A valine in a proline-rich loop is the most distinctive residue of this site, with side chains from two helices of the starting binder gathered around it. The target is a bacterial protein containing a prohead serine protease domain, and the binder is a 92-residue minibinder. All structures and binding effects here are computed predictions, not experimental findings.

Target sequence: MNSAREPLTVYPFYPAELEVRRVGDWIRKLVGLFRFGVPATIADRGTTRKEIIEPGAFDFAIDSPTHEIHLLVGHDFDKPLASKLGGSLRFWRRRKRAFGVDDSEVLEFEADLPPPETRPEYINELARQVESGLVGGVSPGFRIPPPSVVQGAEVLKPEPGNPSVMVRHIRAAVLYELSIVTRPAYADTEVELRAMFGAQAEPPEDPAPSPIAKPRYWL

Starting binder: MTEEQKKLEKKLEAALEEVKEYIEKHGDSDSDSDSDSEPDLEKFQSSSNFILEQIRSGESSEDVEEYVDIFIFAFLAFRRARKDREDREDRE

The two are predicted to dock like this:
Amino acid sequence: MNSAREPLTVYPFYPAELEVRRVGDWIRKLVGLFRFGVPATIADRGTTRKEIIEPGAFDFAIDSPTHEIHLLVGHDFDKPLASKLGGSLRFWRRRKRAFGVDDSEVLEFEADLPPPETRPEYINELARQVESGLVGGVSPGFRIPPPSVVQGAEVLKPEPGNPSVMVRHIRAAVLYELSIVTRPAYADTEVELRAMFGAQAEPPEDPAPSPIAKPRYWL
Amino acid sequence: MTEEQKKLEKKLEAALEEVKEYIEKHGDSDSDSDSDSEPDLEKFQSSSNFILEQIRSGESSEDVEEYVDIFIFAFLAFRRARKDREDREDRE
Repeated sequence: MNSAREPLTVYPFYPAELEVRRVGDWIRKLVGLFRFGVPATIADRGTTRKEIIEPGAFDFAIDSPTHEIHLLVGHDFDKPLASKLGGSLRFWRRRKRAFGVDDSEVLEFEADLPPPETRPEYINELARQVESGLVGGVSPGFRIPPPSVVQGAEVLKPEPGNPSVMVRHIRAAVLYELSIVTRPAYADTEVELRAMFGAQAEPPEDPAPSPIAKPRYWL
Repeated sequence: MTEEQKKLEKKLEAALEEVKEYIEKHGDSDSDSDSDSEPDLEKFQSSSNFILEQIRSGESSEDVEEYVDIFIFAFLAFRRARKDREDREDRE
């Protein structure tokens, strides 16, 4: 560890196919998909790390009738778009063509956006950004269960064809939010400052939050 | 022990029994000898024992109920991953 430790927040970026749907003049739905099994590069100053979320990694969070998941703007819990337990956010695990690749394993999601008379303006802004193509990715927020509960929930494996690069495979994770994000514009900085989770109490080796750092009162 | 603790124990025991039945039926077909990332019966048993200790400690929280559910879904994920690998090997 460097002696001058700065808060270094790493938000993984996963390309997503995003779409809005209208009812009359109003954008009322946001739909998207997220590919499993695709490496996400997470830049850390002087170190590049890769992470793969495996199919089934989020099954507990998606299928649990009591576990909340929010769709957010930019990891900001003050800017929710939809809620699973609230009935406005749904998920499906499928095999389909995605990003020109047949037989991709994907997580699909669909969000019912609030009615126009009750929606905050940030929702209109995000919906227009999606419609105009200004945003193209998602960033999941999750924690890894303790190894004593699920052995092998995350594992390091050498990258095929490049065994000097280790890839962190996420096999079981507690997903608590999925964020709509833009890709960082700077090639030399793939890191965003992350302050919204309060996760800075434990410096991460990986971009995933600590399994025990989050309050559970939204469940 | 409370009624909630008893319910969680029964749920965990039922889940572990399903793990045992699956591994008994399908374990001989697994030829991957070097998969340190793939759980086996000992790992599922170890996790079950830990969760059971948490249930019995009497300081049950929503975390313990979550652990039982995570155990179940980890087994379901294990089963899916094994089936997918077998399907790829049959095609290749």

That valine is Val149. At the outset, the binder's second helix lies along target residues Ser148 to Gln151, while its third helix spans the same loop and a target helix carrying Phe60. Each step mutates the parent sequence, meaning the best design up to that point.

The first step, I51V, shortens a second-helix isoleucine that only grazes the target's Val149. The substitution is predicted to reduce affinity, and the variant has no reliable pose. So faint a contact hardly explains the loss, though isoleucine may help support the binder's helices.

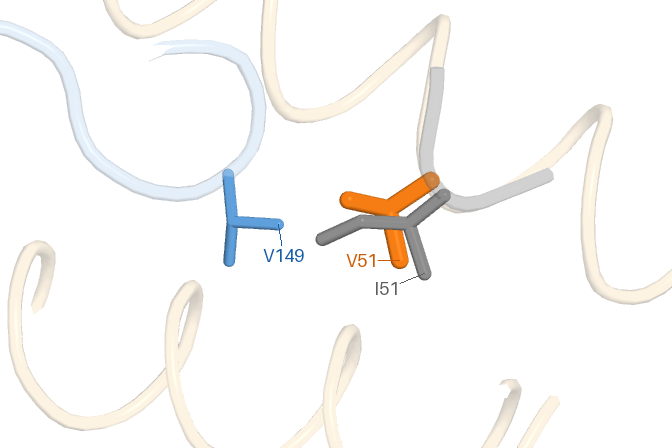
I51V overlaid on the parent's pose near target Val149, with the old side chain gray, the new one orange and target residues blue, as in all the close-ups. Throughout, dashed lines are the polar contacts of just the one model drawn; the text follows the consensus of the predictions, so the two can differ.

Y67R replaces a third-helix tyrosine that rests against the target's Pro146 and Val149. As a result, much predicted affinity is lost, and the binder cannot be placed with confidence. An aromatic ring stacks well against proline, and a flexible, charged arginine probably cannot cover this nonpolar patch as well.

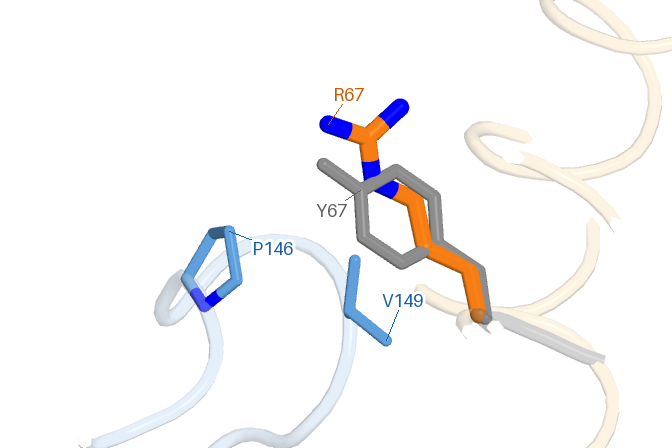
Y67R overlaid on the parent's pose, with target Pro146 and Val149.

D69V changes a third-helix aspartate lying against the target's Phe60. Against the parent sequence, it likely loses on predicted binding, and no dependable pose emerges. Valine might seem the better neighbor for phenylalanine, so the contacts leave this unexplained.

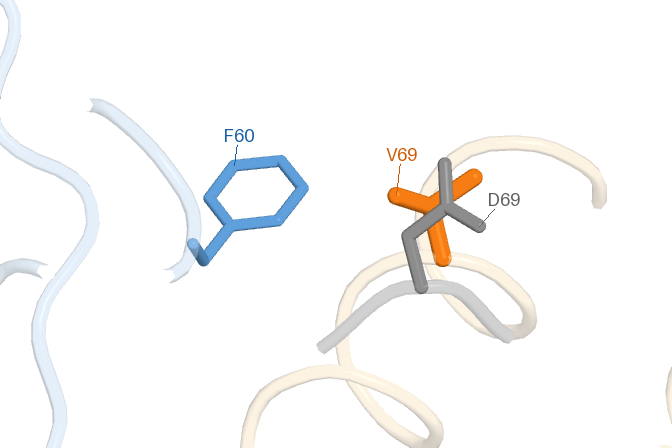
D69V beside target Phe60.

K43E reverses the charge of a second-helix lysine that touches the target's Gln151. Modelled binding is, tentatively, unchanged. Glutamate touches the same glutamine, and since that partner is uncharged, the sign of the charge seems to matter little.

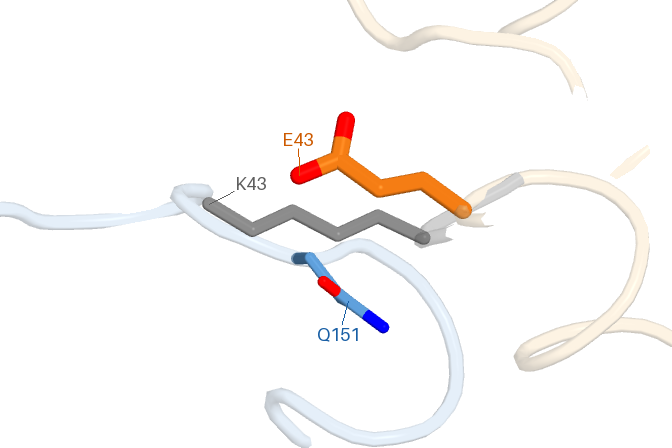
K43E beside target Gln151.

One turn along, S46M replaces a serine that hydrogen-bonds to the target's Gln151. Versus the parent sequence, the variant is predicted to bind about equally well. Methionine only brushes the glutamine, which suggests that the hydrogen bond is dispensable. The starting design remains the parent sequence.

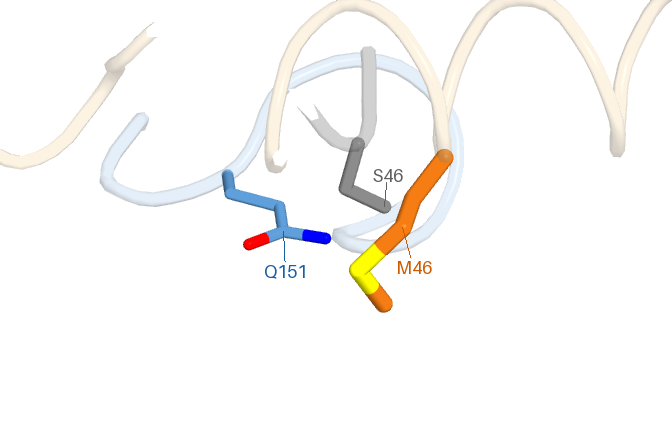
S46M beside target Gln151.

I51W returns to the isoleucine at the fringe of the target's Val149, this time with a large ring. Computed binding comes out much weaker than for the parent sequence, and the pose is uncertain. With both a smaller and a larger side chain disfavored, this position may need a close fit, perhaps within the binder itself.

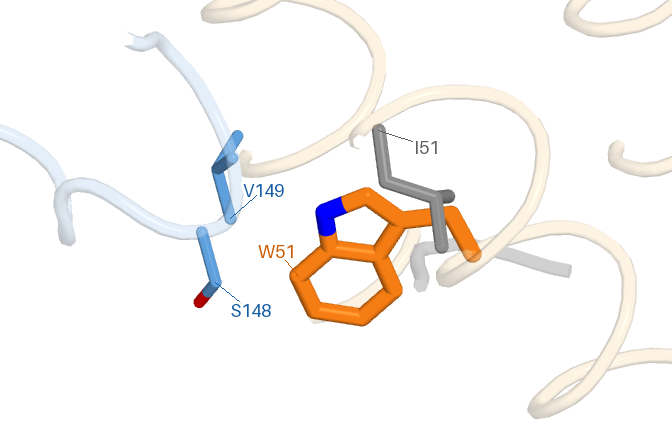
I51W overlaid on the parent's pose, with target Ser148 and Val149.

F50L alters the second-helix phenylalanine that covers the target's Ser148 and Val149. The substitution sharply reduces predicted affinity and leaves no trustworthy pose. Leucine is also hydrophobic, so the loop appears to need the reach or flat face of the ring.

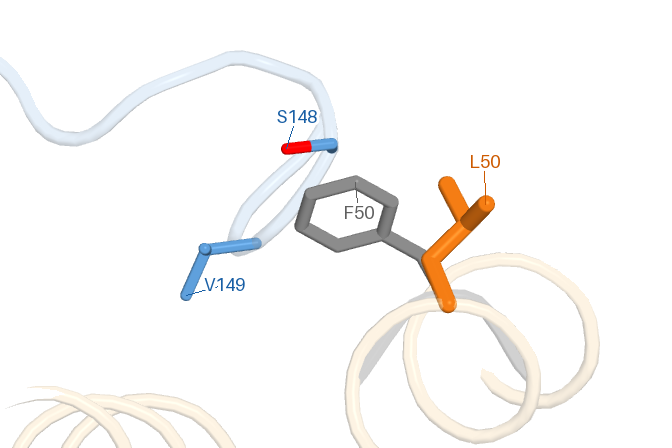
F50L with target Ser148 and Val149.

I70L changes a third-helix isoleucine nestled among the target's Phe60, Pro145, Val149 and Val150. As a result, predicted affinity is gained. The pose shifts, and leucine contacts the target's Phe60, Val149 and Val174. The two side chains are the same size, but leucine branches farther from the backbone, which may suit both the helix and this hydrophobic hollow. I70L joins the parent sequence.

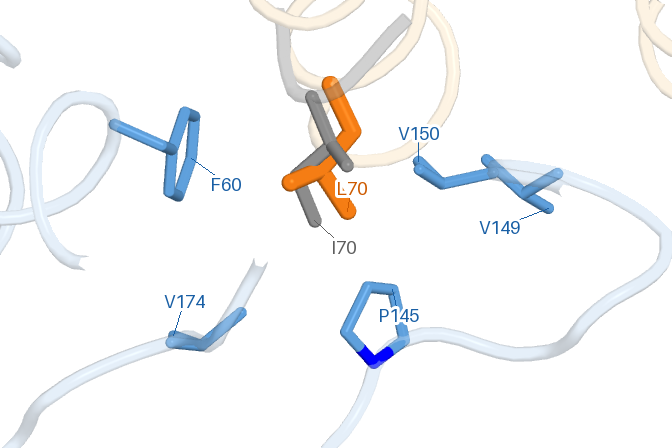
I70L with target Phe60, Pro145, Val149, Val150 and Val174.

Farther down the third helix, A81Y replaces an alanine that has no consistent contact with the target. Against the parent sequence, it likely wins on predicted binding. The pose shifts again, and tyrosine lies against Ile212, Ala213, Lys214, Pro215 and Trp218 in the target's C-terminal tail. The binder's loop also reaches that tryptophan, through a backbone hydrogen bond from Ser37 and packing by Glu38 and Pro39. The ring probably gives the tail a surface to settle on, extending the interface. A81Y is carried forward.

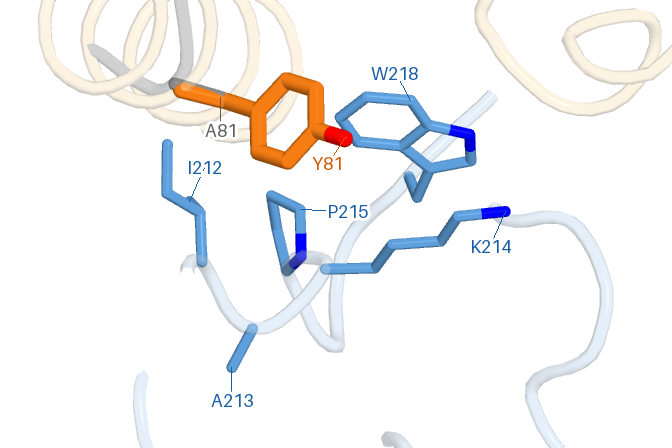
A81Y with the old binder overlaid on the new pose, showing target Ile212, Ala213, Lys214, Pro215 and Trp218.

F44Y adds a hydroxyl to a second-helix phenylalanine that now touches the target's terminal Leu219. Modelled binding is, tentatively, reduced. The binder adopts a different pose, in which the tyrosine has no lasting target contact. A polar tip may be unwelcome beside the leucine, though the altered pose makes the cause hard to isolate. Phe44 stays.

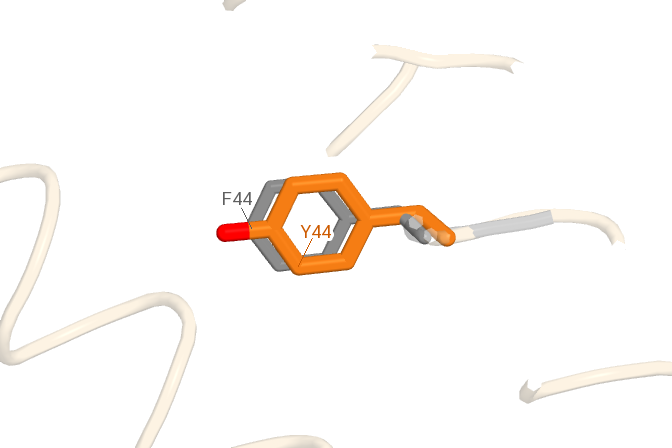
F44Y with the old binder overlaid on the new pose, where no target residue is near enough to draw.

A74Q lengthens a third-helix alanine that just reaches the target's Tyr217 and Leu219. Versus the parent sequence, the variant is predicted to bind better. Glutamine hydrogen-bonds to the backbone of the target's Val149 and Trp218, and packs against Val150, Tyr217, Trp218 and Leu219. Elsewhere, the binder's Leu70 gains contact with target Val150, while its Ile51 loses contact with target Val149. The amide plausibly ties the proline-rich loop to the tail by satisfying backbone groups on both. A74Q is added to the parent sequence.

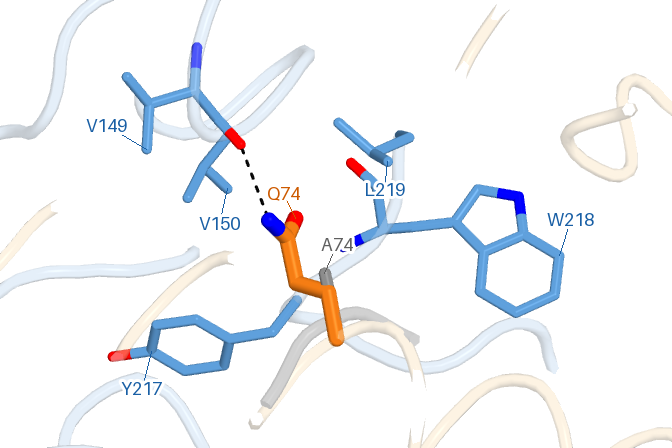
A74Q with target Val149, Val150, Tyr217, Trp218 and Leu219.

S47I replaces a second-helix serine that, in the current pose, hydrogen-bonds to the backbone of the target's Ser148 and touches Leu219. Computed binding comes out about equal to that of the parent sequence. Isoleucine packs against target Val149, and the binder's Lys43 gains contact with target Gln151. However, the binder's Phe50 loses target Pro146, and its Gln74 loses both the hydrogen bond and the packing with target Trp218. The gains and losses may simply cancel, and Ser47 is retained.

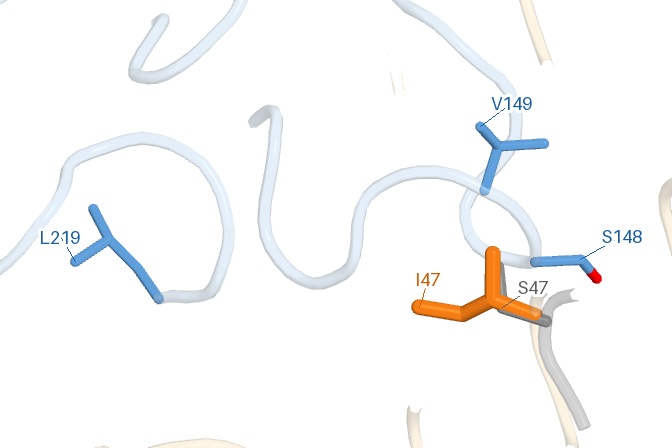
S47I with target Ser148, Val149 and Leu219.

Q74L swaps the glutamine that bridges the backbones of target Val149 and Trp218 for a nonpolar residue of similar size. The substitution is predicted to reduce affinity. Leucine keeps only the contacts with target Tyr217 and Leu219, and the binder's Pro39, Leu70 and Ala77 each lose a contact with the tail. Since glutamine is favored over both alanine and leucine, its hydrogen bonds probably matter more than bulk alone. Gln74 stays.

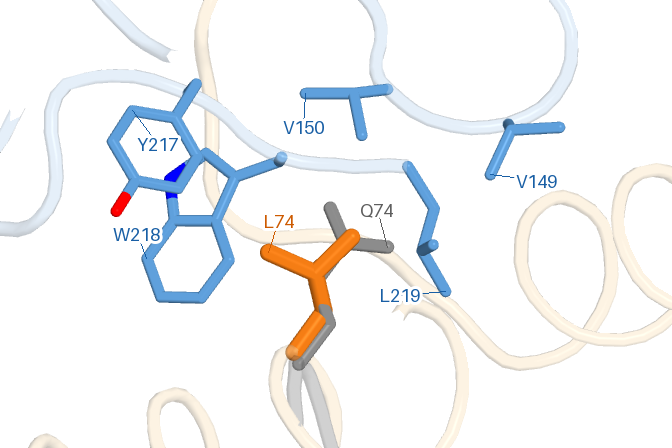
Q74L with target Val149, Val150, Tyr217, Trp218 and Leu219.

F50L is tried again, now in a parent sequence whose phenylalanine covers the target's Pro146 as well as Ser148 and Val149. As a result, a large amount of predicted affinity is lost. Leucine makes no stable target contact, the binder's Ser47 lets go of target Leu219, and its Gln74 no longer packs against target Trp218. The added grip on the tail apparently cannot make up for the missing ring.

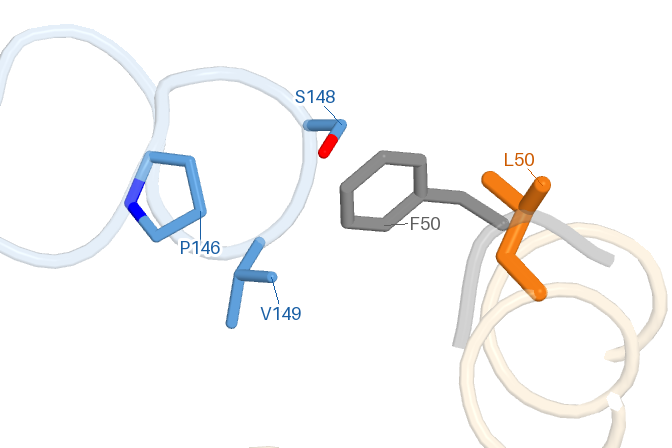
F50L with target Pro146, Ser148 and Val149.

D36E lengthens an aspartate in the binder's loop that lightly touches the target's Lys214. Against the parent sequence, it likely ties on predicted binding. Glutamate skims the target's Lys214 and Trp218 without engaging either firmly, as might be expected at a flexible edge. The mutation is not kept.

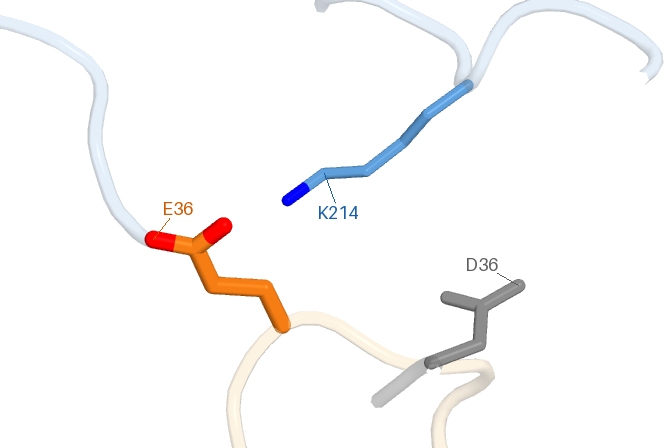
D36E with the old binder overlaid on the new pose, showing target Lys214.

E66L replaces a third-helix glutamate that forms a salt bridge with the target's Arg143 and touches Val174. Modelled binding is, tentatively, unchanged. Leucine packs against the target's Phe60 and Val174, so nonpolar contact may compensate for the lost charge pair. The parent sequence keeps Glu66.

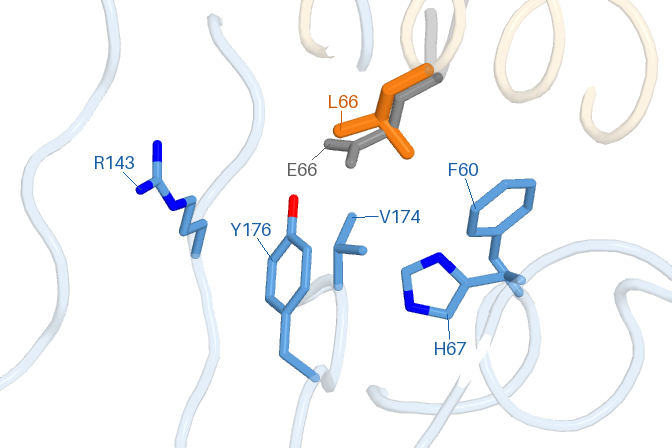
E66L with target Phe60, His67, Arg143, Val174 and Tyr176.

S47W puts a bulky ring in place of the serine that bonds to the backbone of target Ser148 and touches Leu219. Versus the parent sequence, the variant is predicted to bind far worse. Tryptophan contacts target Val149, but the binder's Glu38 loses target Trp218, and its Pro39 and Phe44 both lose target Leu219. Isoleucine gives up the same hydrogen bond with no net cost, so the likelier problem is size, with the ring crowding out the tail.

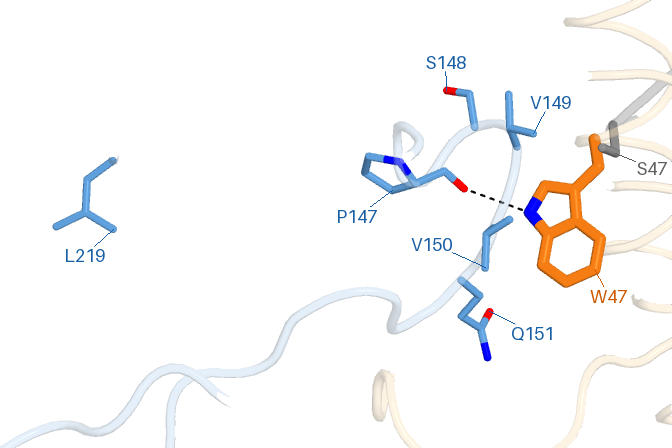
S47W with target Pro147, Ser148, Val149, Val150, Gln151 and Leu219.

The best design overall carries I70L, A74Q and A81Y. It is predicted to bind far better than the starting design, and its interface is modelled with confidence.

Final binder: MTEEQKKLEKKLEAALEEVKEYIEKHGDSDSDSDSDSEPDLEKFQSSSNFILEQIRSGESSEDVEEYVDLFIFQFLAFRRYRKDREDREDRE

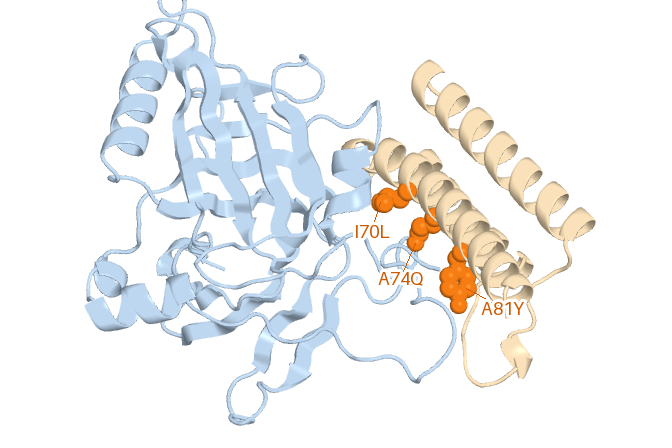
The whole final complex, with the target pale blue, the binder pale orange and the side chains that differ from the start shown as orange spheres.

The predictions favor a binder that holds the target's proline-rich loop and C-terminal tail together. Around the target's Pro146 and Val149, they favor aromatic rings at binder positions 50 and 67, with leucine at 70 reaching across to target Phe60. On the tail, they favor tyrosine at binder position 81 against target Pro215 and Trp218, and phenylalanine at 44 against target Leu219. Between loop and tail, binder position 74 does best with glutamine, whose amide can bond to the backbone of both.

The predictions disfavor removing the ring at binder position 50 or 67, adding a hydroxyl at 44, or making 74 purely nonpolar. Position 47 tolerates serine or isoleucine but not tryptophan. Ile51 and Asp69 of the binder are best left in place, although their contacts do not show why. Binder positions 36, 43, 46 and 66 each accept the one alternative tried, making them the likeliest places to vary the sequence without a cost in predicted binding.